Substitutions in an antibody Fv against an Actinomycetes transposase

The target is an Actinomycetes transposase, possibly a single domain of it: MAVEFVGIDPSTDRDHCPTVWVDPDAQEILFQGWNPRPETQADCEGTSPANGPVPDNEAIVRLPARMVPMIREACDAIERAQLR

Its site combines a strand, a helix and loops rich in charged side chains.

The starting Fv, and first lead, is: VH: QVQLQESGPGLVKPSETLSLTCTVSGGSLIGKHSSWGWIRQPPGKGLEWIGSIVYGEITDYNPSLKSRVTISVDTSKNQFSLKMNSMTAADTAVYYCARRELDIFRLFGRLDVGLKVYWGQGTLVTVSS VL: QSALTQPPSVSGAPGQRVAISCTGSSADVELKASVHWYQQLPRTAPKLLIYGSDLRPSGVPDRFSGSQSGTSASLVITGLQPEDEADYFCQSLDIDDNAQVFGTGTKVTVL

Computed backbone of the complex, before any changes:
Amino acid sequence: MAVEFVGIDPSTDRDHCPTVWVDPDAQEILFQGWNPRPETQADCEGTSPANGPVPDNEAIVRLPARMVPMIREACDAIERAQLR
Amino acid sequence: QVQLQESGPGLVKPSETLSLTCTVSGGSLIGKHSSWGWIRQPPGKGLEWIGSIVYGEITDYNPSLKSRVTISVDTSKNQFSLKMNSMTAADTAVYYCARRELDIFRLFGRLDVGLKVYWGQGTLVTVSS
Amino acid sequence: QSALTQPPSVSGAPGQRVAISCTGSSADVELKASVHWYQQLPRTAPKLLIYGSDLRPSGVPDRFSGSQSGTSASLVITGLQPEDEADYFCQSLDIDDNAQVFGTGTKVTVL
């Protein structure tokens, strides 16, 4: 209902695909992506100004570069949905 | 109806660069849910993905080939191309271009996905002195 | 990166059932993305046969079916027909290397 589909990874399949949505009512962009490898997780945590490891209620996800145009589309859509 | 046709030389000398072109008819190279790829098949052997391009600019390559492969698009001619440097006898194969298209549709109020894959007829490239 | 493993050949008489396996390159490798299957008739380009592990494109007979579990996927042909004599390849995405990977291929012979 509130969540609007933007795009899905053209190189994957139906069930296990990086995907982007917008939720204009919540003013959020939603991502489905691959879990990071442990090395990637550690690198992100080591280069973040945020204190400590990523907590259980947060996640890092991987999106391949081919999703960038859809991420850009989602950014544009959420900006248009913002009203004063 | 989408059709793909490979073109380029059938013979390449060792150490030289292969250059192939795929001409696309009946569809646009620029699309959100389409991927345009090159795949090769050595005679009597299996298929190997070389790389793909989306949106005319974003590429993914087979890691074992990445250092010598470039895929690009010419939208004015509706073509996409493969360059592969430093060819050796091991690169002798039939080279295919292909389109992978996700068809997003609504079924009973929810979104679903169909997959279509279109292949060119293939072109044999022999690497020989 | 690594090819998916398939048996080199299987055979059956007309009307029989054959199955083709597709597995990752090692015992601990899970198939993390859905598996697609292609049929390649002699001297032709491959044709998509099964996608999303178990879905048939329009025009593919229902005697072709796919399944996927954990570290392996399977293509089953029931009611084997002479025209099913071909090479069959699985394909999946290696999400760690962000690379498309084909299986080693299986020749189906109809006796």
């Amino acid at each position: 209902m509130a969540v609007e589909f933007v795009g899905i990874d053209p190189s994957t399949d139906r069930d296990h695909c990086p995907t982007v949505w917008v939720d204009p009512d919540a003013q959020e962009i939603l991502f489905q992506g691959w879990n990071p490898r442990p090395e990637t997780q550690a690198d992100c945590e080591g280069t973040s100004p945020a204190n400590g490891p990523v907590p259980d209620n947060e996640a890092i996800v991987r999106l391949p570069a081919r999703m960038v145009p859809m991420i850009r589309e989602a950014c544009d859509a959420i900006e248009r949905a913002q009203l004063r | 109806q989408v059709q793909l046709q490979e073109s380029g030389p059938g013979l390449v000398k060792p150490s030289e660069t292969l250059s192939l072109t795929c001409t696309v008819s009946g569809g646009s190279l620029i699309g959100k849910h389409s991927s345009w790829g090159w795949i090769r098949q050595p005679p009597g052997k299996g298929l190997e993905w070389i790389g793909s391009i989306v949106y005319g600019e974003i590429t993914d390559y087979n890691p074992s080939l990445k250092s010598r492969v470039t895929i690009s698009v010419d939208t004015s001619k509706n073509q996409f191309s493969l360059k592969m440097n430093s060819m050796t006898a091991a690169d002798t194969a039939v080279y295919y271009c292909a389109r992978r298209e996700l068809d997003i549709f609504r079924l009973f109020g929810r979104l679903d996905v169909g997959l279509k894959v279109y292949w060119g007829q293939g072109t044999l490239v022999t690497v020989s002195s | 990166q690594s090819a998916l493993t398939q048996p080199p050949s299987v055979s059956g008489a007309p009307g029989q059932r054959v199955a083709i396996s597709c597995t990752g390159s090692s015992a601990d490798v899970e198939l993390k993305a859905s598996v697609h299957w292609y049929q390649q008739l002699p001297r032709t380009a491959p044709k998509l046969l099964i996608y999303g592990s178990d879905l048939r494109p329009s025009g593919v007979p229902d005697r072709f079916s796919g399944s996927q579990s954990g570290t392996s996927a399977s293509l089953v042909i029931t009611g084997l027909q002479p025209e099913d004599e071909a090479d069959y390849f699985c394909q999946s995405l290696d999400i760690d290397d962000n690379a498309q990977v084909f299986g080693t291929g299986t020749k189906v012979t109809v006796l």

All structures and binding outcomes here are computed, not measured. Numbering is sequential along each chain. Binder residues are marked heavy or light; unmarked residues are the target's.

1. Problem: Heavy Y55 rests on P69, light L55 on R14, and heavy F108 has no lasting contact. Is heavy Y55E + heavy F108G + light L55E predicted to bind better? Solution: No, predicted comparable, so the lead stays. Both glutamates keep the packing, and light E55 forms a salt bridge with R14. Contacts lost at T12 and D13 may offset that gain.

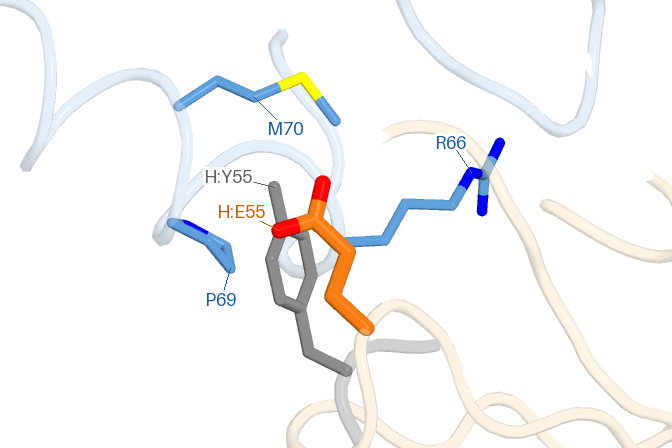
Heavy Y55E near R66, P69 and M70, with the old side chain gray, the new orange and target residues blue. Throughout, dashed lines are the polar contacts of just the one model drawn; a bond that most other predictions lack is treated as absent in the text.

2. Problem: Heavy S35 grazes P10 and S11. Light I95 and light N98 lie against W34 and hydrogen-bond to R62 and R66, respectively. Is heavy S35D + light I95P + light N98G deleterious? Solution: Yes, predicted deleterious, and dropped. No reliable pose emerges to explain why, though proline and glycine may disturb the loop facing W34.

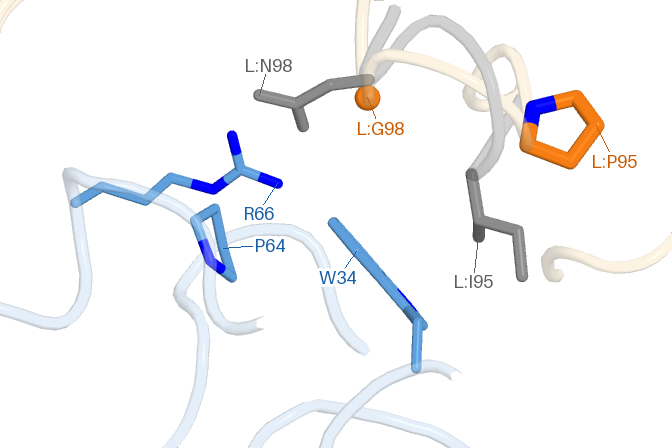
Light N98G + light I95P near W34, P64 and R66.

3. Problem: Heavy S34 grazes P10, framework residue light Y51 has no stable contact, and light N98 meets W34 and R66. Good or bad for binding: heavy S34V + light Y51R + light N98D? Solution: Good, by prediction; this becomes the current lead. Light R51 forms a salt bridge with D13, and light D98 with R66, while heavy V34 still only grazes P10. Matching charges probably helps, although heavy D112 loses its bridge to R14.

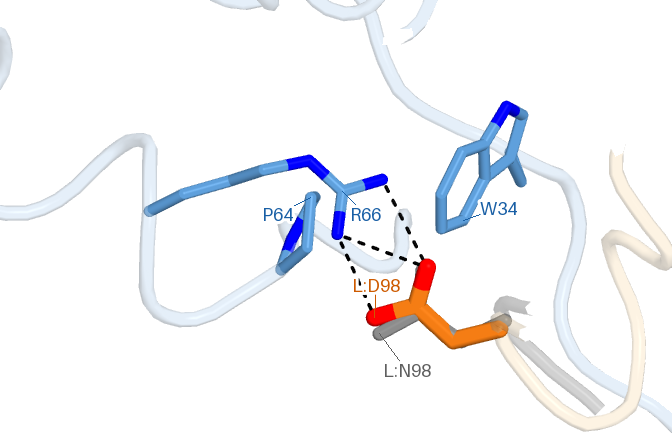
Light N98D near W34, P64 and R66.

4. Problem: Heavy V54 touches R66, heavy I58 covers A65, R66 and P69, and light G52's backbone hydrogen-bonds to D13 and R14. What would you expect from heavy V54T + heavy I58F + light G52P? Solution: Expect stronger binding, probably; all three are kept. Heavy T54 stays on R66, heavy F58 also reaches V68, and light P52 rests on D13. Broader nonpolar cover of the helix may contribute, as may a new hydrogen bond from light H36 to D13.

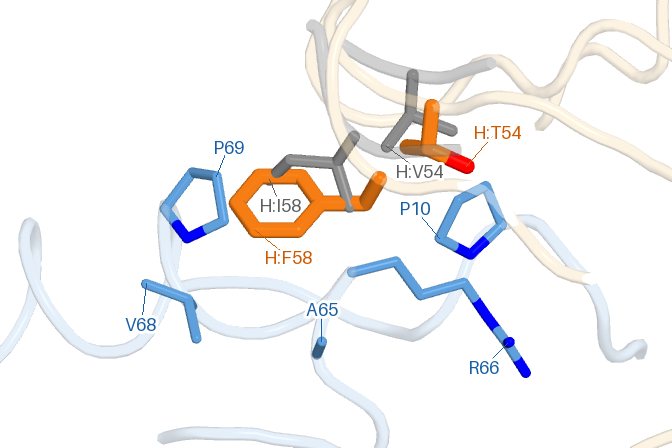
Heavy I58F + heavy V54T near P10, A65, R66, V68 and P69.

5. Problem: Light S53 brushes R14; heavy W36 and light D97 lack lasting contacts. Would heavy W36N + light S53F + light D97E destabilise the complex? Solution: No, it is predicted to be stabilised, and this becomes the current lead. Light F53 lies against D15, light E97 brushes R37, and heavy N36 remains out of contact. The ring's added packing may help, but its effect is not isolated.

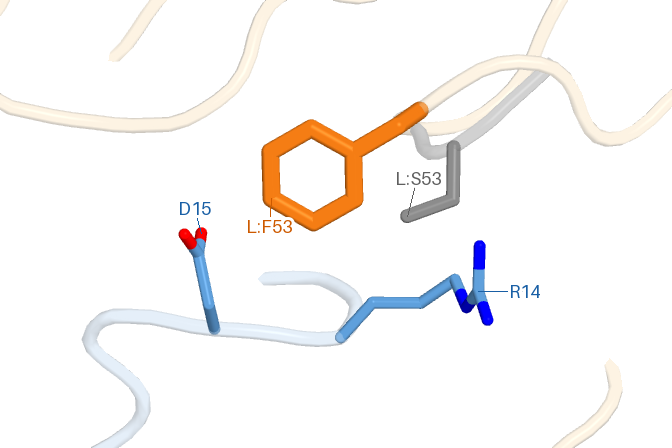
Light S53F near R14 and D15.

6. Problem: Heavy T54 touches R66, light I95 contacts H16, W34 and R62, and light D98 touches W34 and pairs with R66. Is heavy T54Q + light I95K + light D98F predicted to bind better? Solution: No, predicted far worse, and dropped. Heavy Q54 gains P10 and a hydrogen bond to R66's backbone, but light K95 disengages and light F98 only skims R66. Losing W34 packing and the salt bridge together is a likely cause.

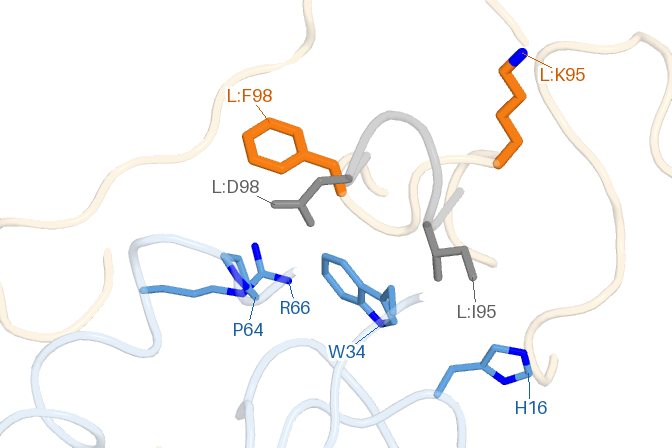
Light D98F + light I95K near H16, W34, P64 and R66.

7. Problem: Heavy T54 sits against R66, heavy L111 against F5, and light L55 against R14. Is heavy T54I + heavy L111I + light L55G deleterious? Solution: Yes, predicted strongly deleterious; the lead stays. Heavy I54 adds P10, heavy I111 keeps F5, and light G55 hardly reaches R14. Thinner packing along the target loop may contribute, since heavy S35 and heavy L115 also lose contact.

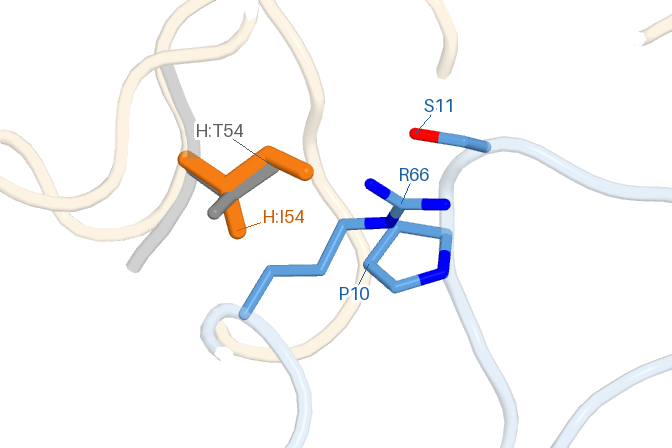
Heavy T54I near P10, S11 and R66.

8. Problem: Heavy H33 hydrogen-bonds to I8's backbone, light L55 touches R14, and light D98 pairs with R66. Good or bad: heavy H33Y + light L55E + light D98N? Solution: Neither, by prediction; the lead stays. Heavy Y33 loses the bond but covers I8, P10 and M70. Light E55 gains a salt bridge to R14, while light N98 offers R66 a hydrogen bond instead. These trades may cancel.

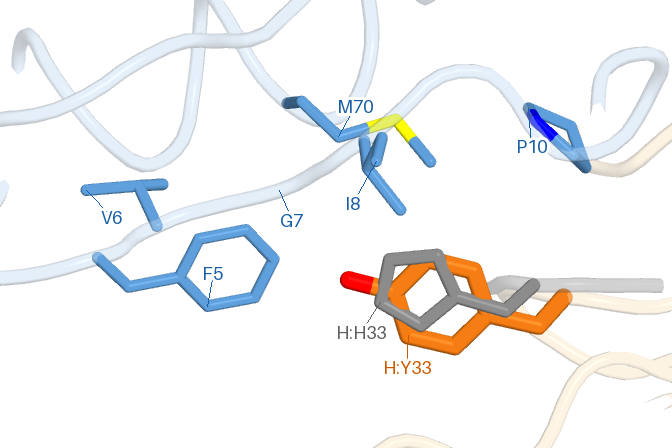
Heavy H33Y near F5, I8, P10 and M70.

9. Problem: Heavy L102 touches P10, heavy L115 touches D13, and light L93 touches W34. What would you expect from heavy L102F + heavy L115G + light L93I? Solution: Expect weaker binding, likely; none is kept. Heavy F102 spreads to T12 and D13, heavy G115 loses contact, and light I93 shifts to T12. Heavy R100 exchanges its hydrogen bonds to P10 and T12 for one to S11, suggesting a poorer fit to the loop.

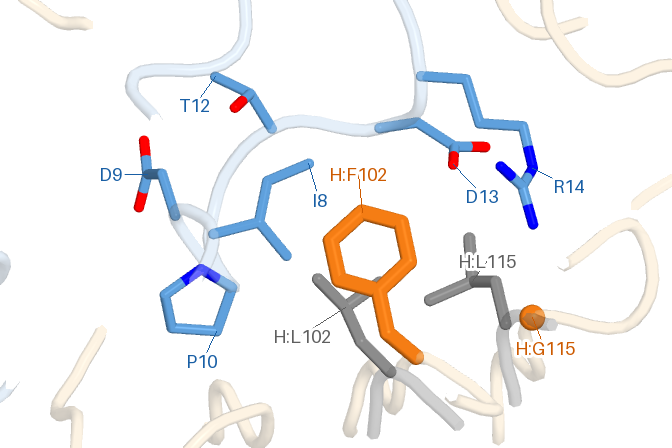
Heavy L102F + heavy L115G near P10, T12 and D13.

10. Problem: Light R51 pairs with D13, light F53 covers D15, and light D98 engages W34 and R66. Would light R51Y + light F53S + light D98N destabilise the complex? Solution: Yes, destabilisation is predicted; the lead stays. Light Y51 only skims R14, light S53 skims D15, and light N98 hydrogen-bonds to R66. Two lost salt bridges and reduced packing probably account for it.

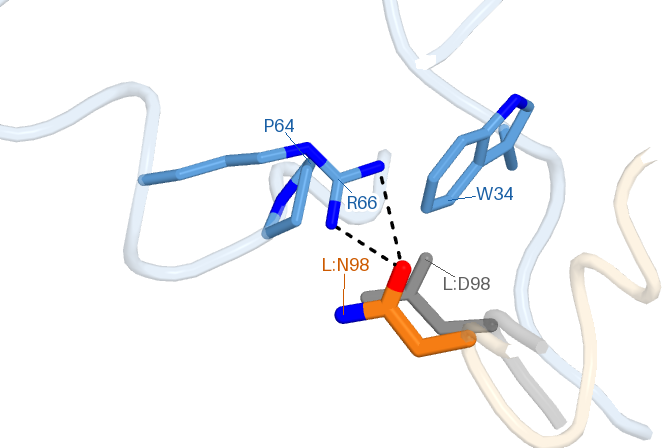
Light D98N near W34, P64 and R66.

11. Problem: Heavy I104 and heavy L111 touch F5; light R51 pairs with D13, close to the positive R14. Is heavy I104W + heavy L111Y + light R51E predicted to bind better? Solution: No, predicted far worse, and dropped. Both aromatics keep F5, and light E51 pairs with R14 instead. Depriving D13 of its countercharge is plausibly costly, though the bulkier rings may contribute.

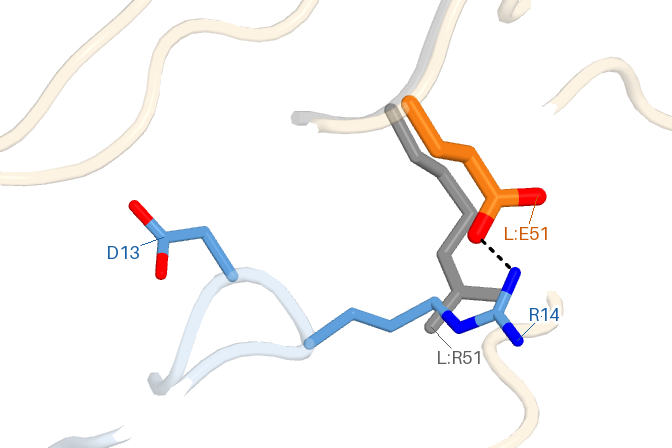
Light R51E near D13 and R14.

12. Problem: Heavy T54 meets R66, heavy L115 meets D13, and light D96 contacts R37 and R62. Is heavy T54S + heavy L115H + light D96F deleterious? Solution: Yes, predicted deleterious; none is kept. Heavy H115 hydrogen-bonds to D13 and light F96 retains both arginines, but heavy S54 scarcely reaches R66. That gap, with heavy R100's lost bonds to P10 and T12, may outweigh the gains.

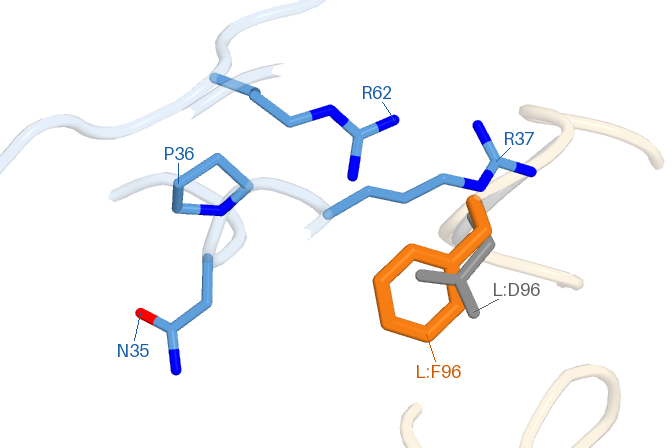
Light D96F near R37 and R62.

13. Problem: Heavy F58 covers A65, R66, V68 and P69, light S34 hydrogen-bonds to D15, and light D98 pairs with R66. Good or bad: heavy F58I + light S34K + light D98E? Solution: Neither, by prediction; the lead stays. Heavy I58 gives up V68 and P69, light K34 keeps a backbone bond to D15, and light E98 pairs with R62. Renewed heavy-chain contacts with R14 may compensate for the lost packing.

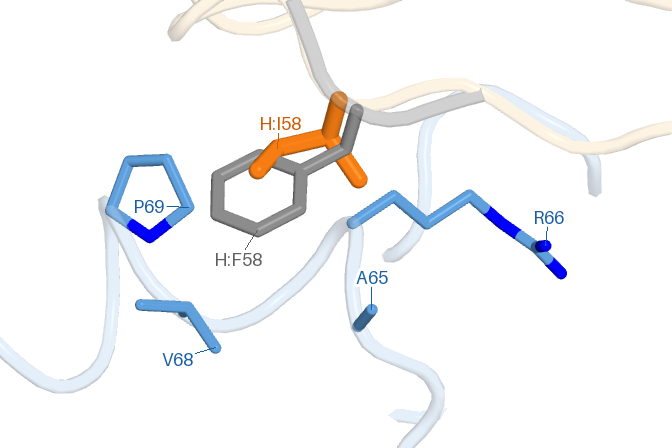
Heavy F58I near A65, R66, V68 and P69.

14. Problem: Heavy S35 touches P10, heavy L115 touches D13, and light D98 engages W34 and R66. What would you expect from heavy S35G + heavy L115F + light D98N? Solution: Expect weaker binding, likely; none is kept. Heavy F115 stays on D13, heavy G35 loses P10, and light N98 has only a hydrogen bond to R66. These losses may add up, with heavy R100 again releasing P10 and T12.

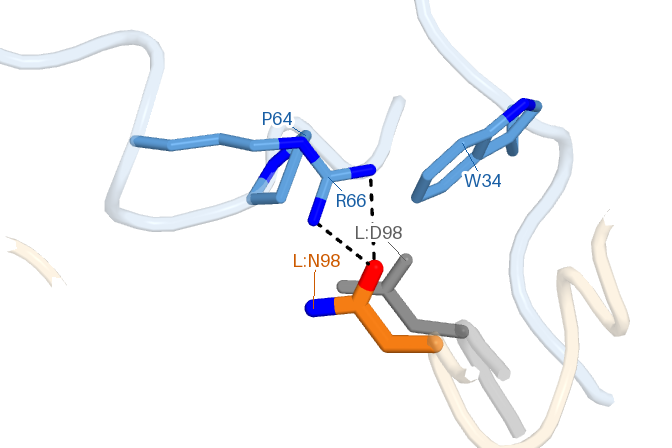
Light D98N beside W34, P64 and R66.

15. Problem: Light P52 and light L55 contact R14, and light Q100 hydrogen-bonds to S11's backbone. Would light P52G + light L55K + light Q100E destabilise the complex? Solution: Yes, destabilisation is predicted; the lead stays. Light G52 bonds to D13, light K55 only brushes D15, and light E100 disengages. R14 may repel the lysine, and glutamate lacks glutamine's hydrogen-bond donor.

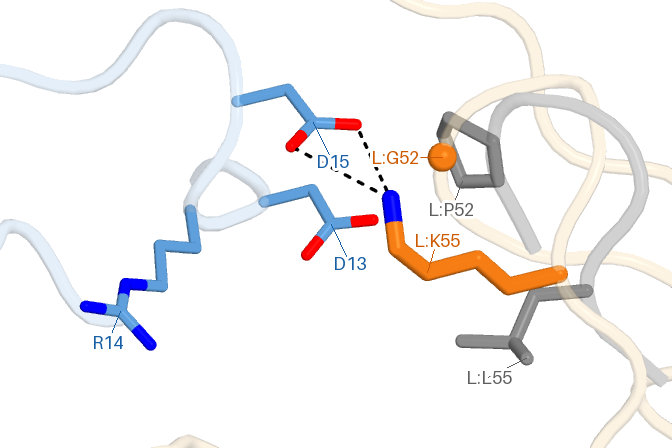
Light P52G + light L55K near D13, R14 and D15.

16. Problem: Light R51 pairs with D13, light L55 touches R14, and light Q100 bonds to S11. Is light R51Y + light L55F + light Q100F predicted to bind better? Solution: No, predicted worse, and dropped. Light Y51 and light F55 lie against R14, and light F100 against S11. Aromatic packing seems a poor replacement for the salt bridge and hydrogen bond.

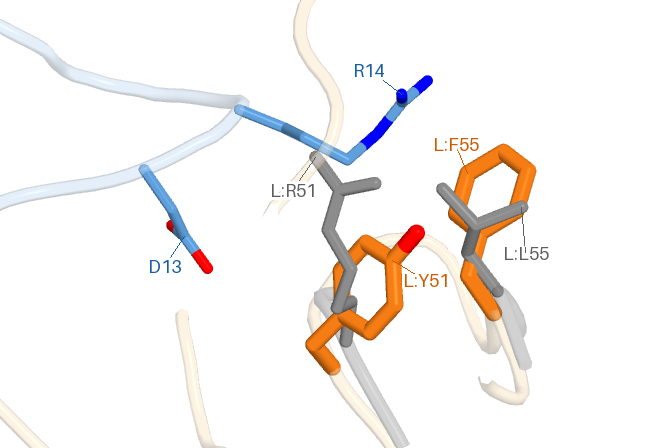
Light R51Y + light L55F near D13 and R14.

The best design carries the substitutions of steps 3, 4 and 5. It is predicted to bind far better than the start, with moderate confidence in the modelled interface: VH: QVQLQESGPGLVKPSETLSLTCTVSGGSLIGKHVSNGWIRQPPGKGLEWIGSITYGEFTDYNPSLKSRVTISVDTSKNQFSLKMNSMTAADTAVYYCARRELDIFRLFGRLDVGLKVYWGQGTLVTVSS VL: QSALTQPPSVSGAPGQRVAISCTGSSADVELKASVHWYQQLPRTAPKLLIRPFDLRPSGVPDRFSGSQSGTSASLVITGLQPEDEADYFCQSLDIDEDAQVFGTGTKVTVL

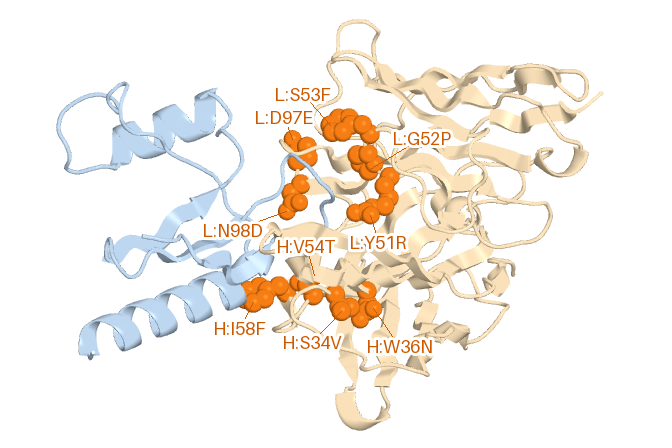
The final complex, target pale blue and binder pale orange, with side chains changed from the start as orange spheres.

Because substitutions come in groups, preferences at single positions are inferences. The predictions favor matched charges: arginine at light 51 for D13, and acids at heavy 60 and light 98 near R66, although light N98 is tolerated in one combination. They favor nonpolar packing by light I95 on W34, heavy L115 on D13, light F53 on D15 and heavy F58 on the helix, where isoleucine may also serve. Aliphatic side chains appear to suit F5, while heavy R100 and light Q100 supply hydrogen bonds to the backbone from P10 to T12.

The predictions disfavor combinations that replace light R51, light I95, light Q100, heavy T54, heavy L111 or heavy L115, or that put lysine at light 55 beside R14. Extra aromatic bulk is not expected to repay the loss of the loop's polar contacts.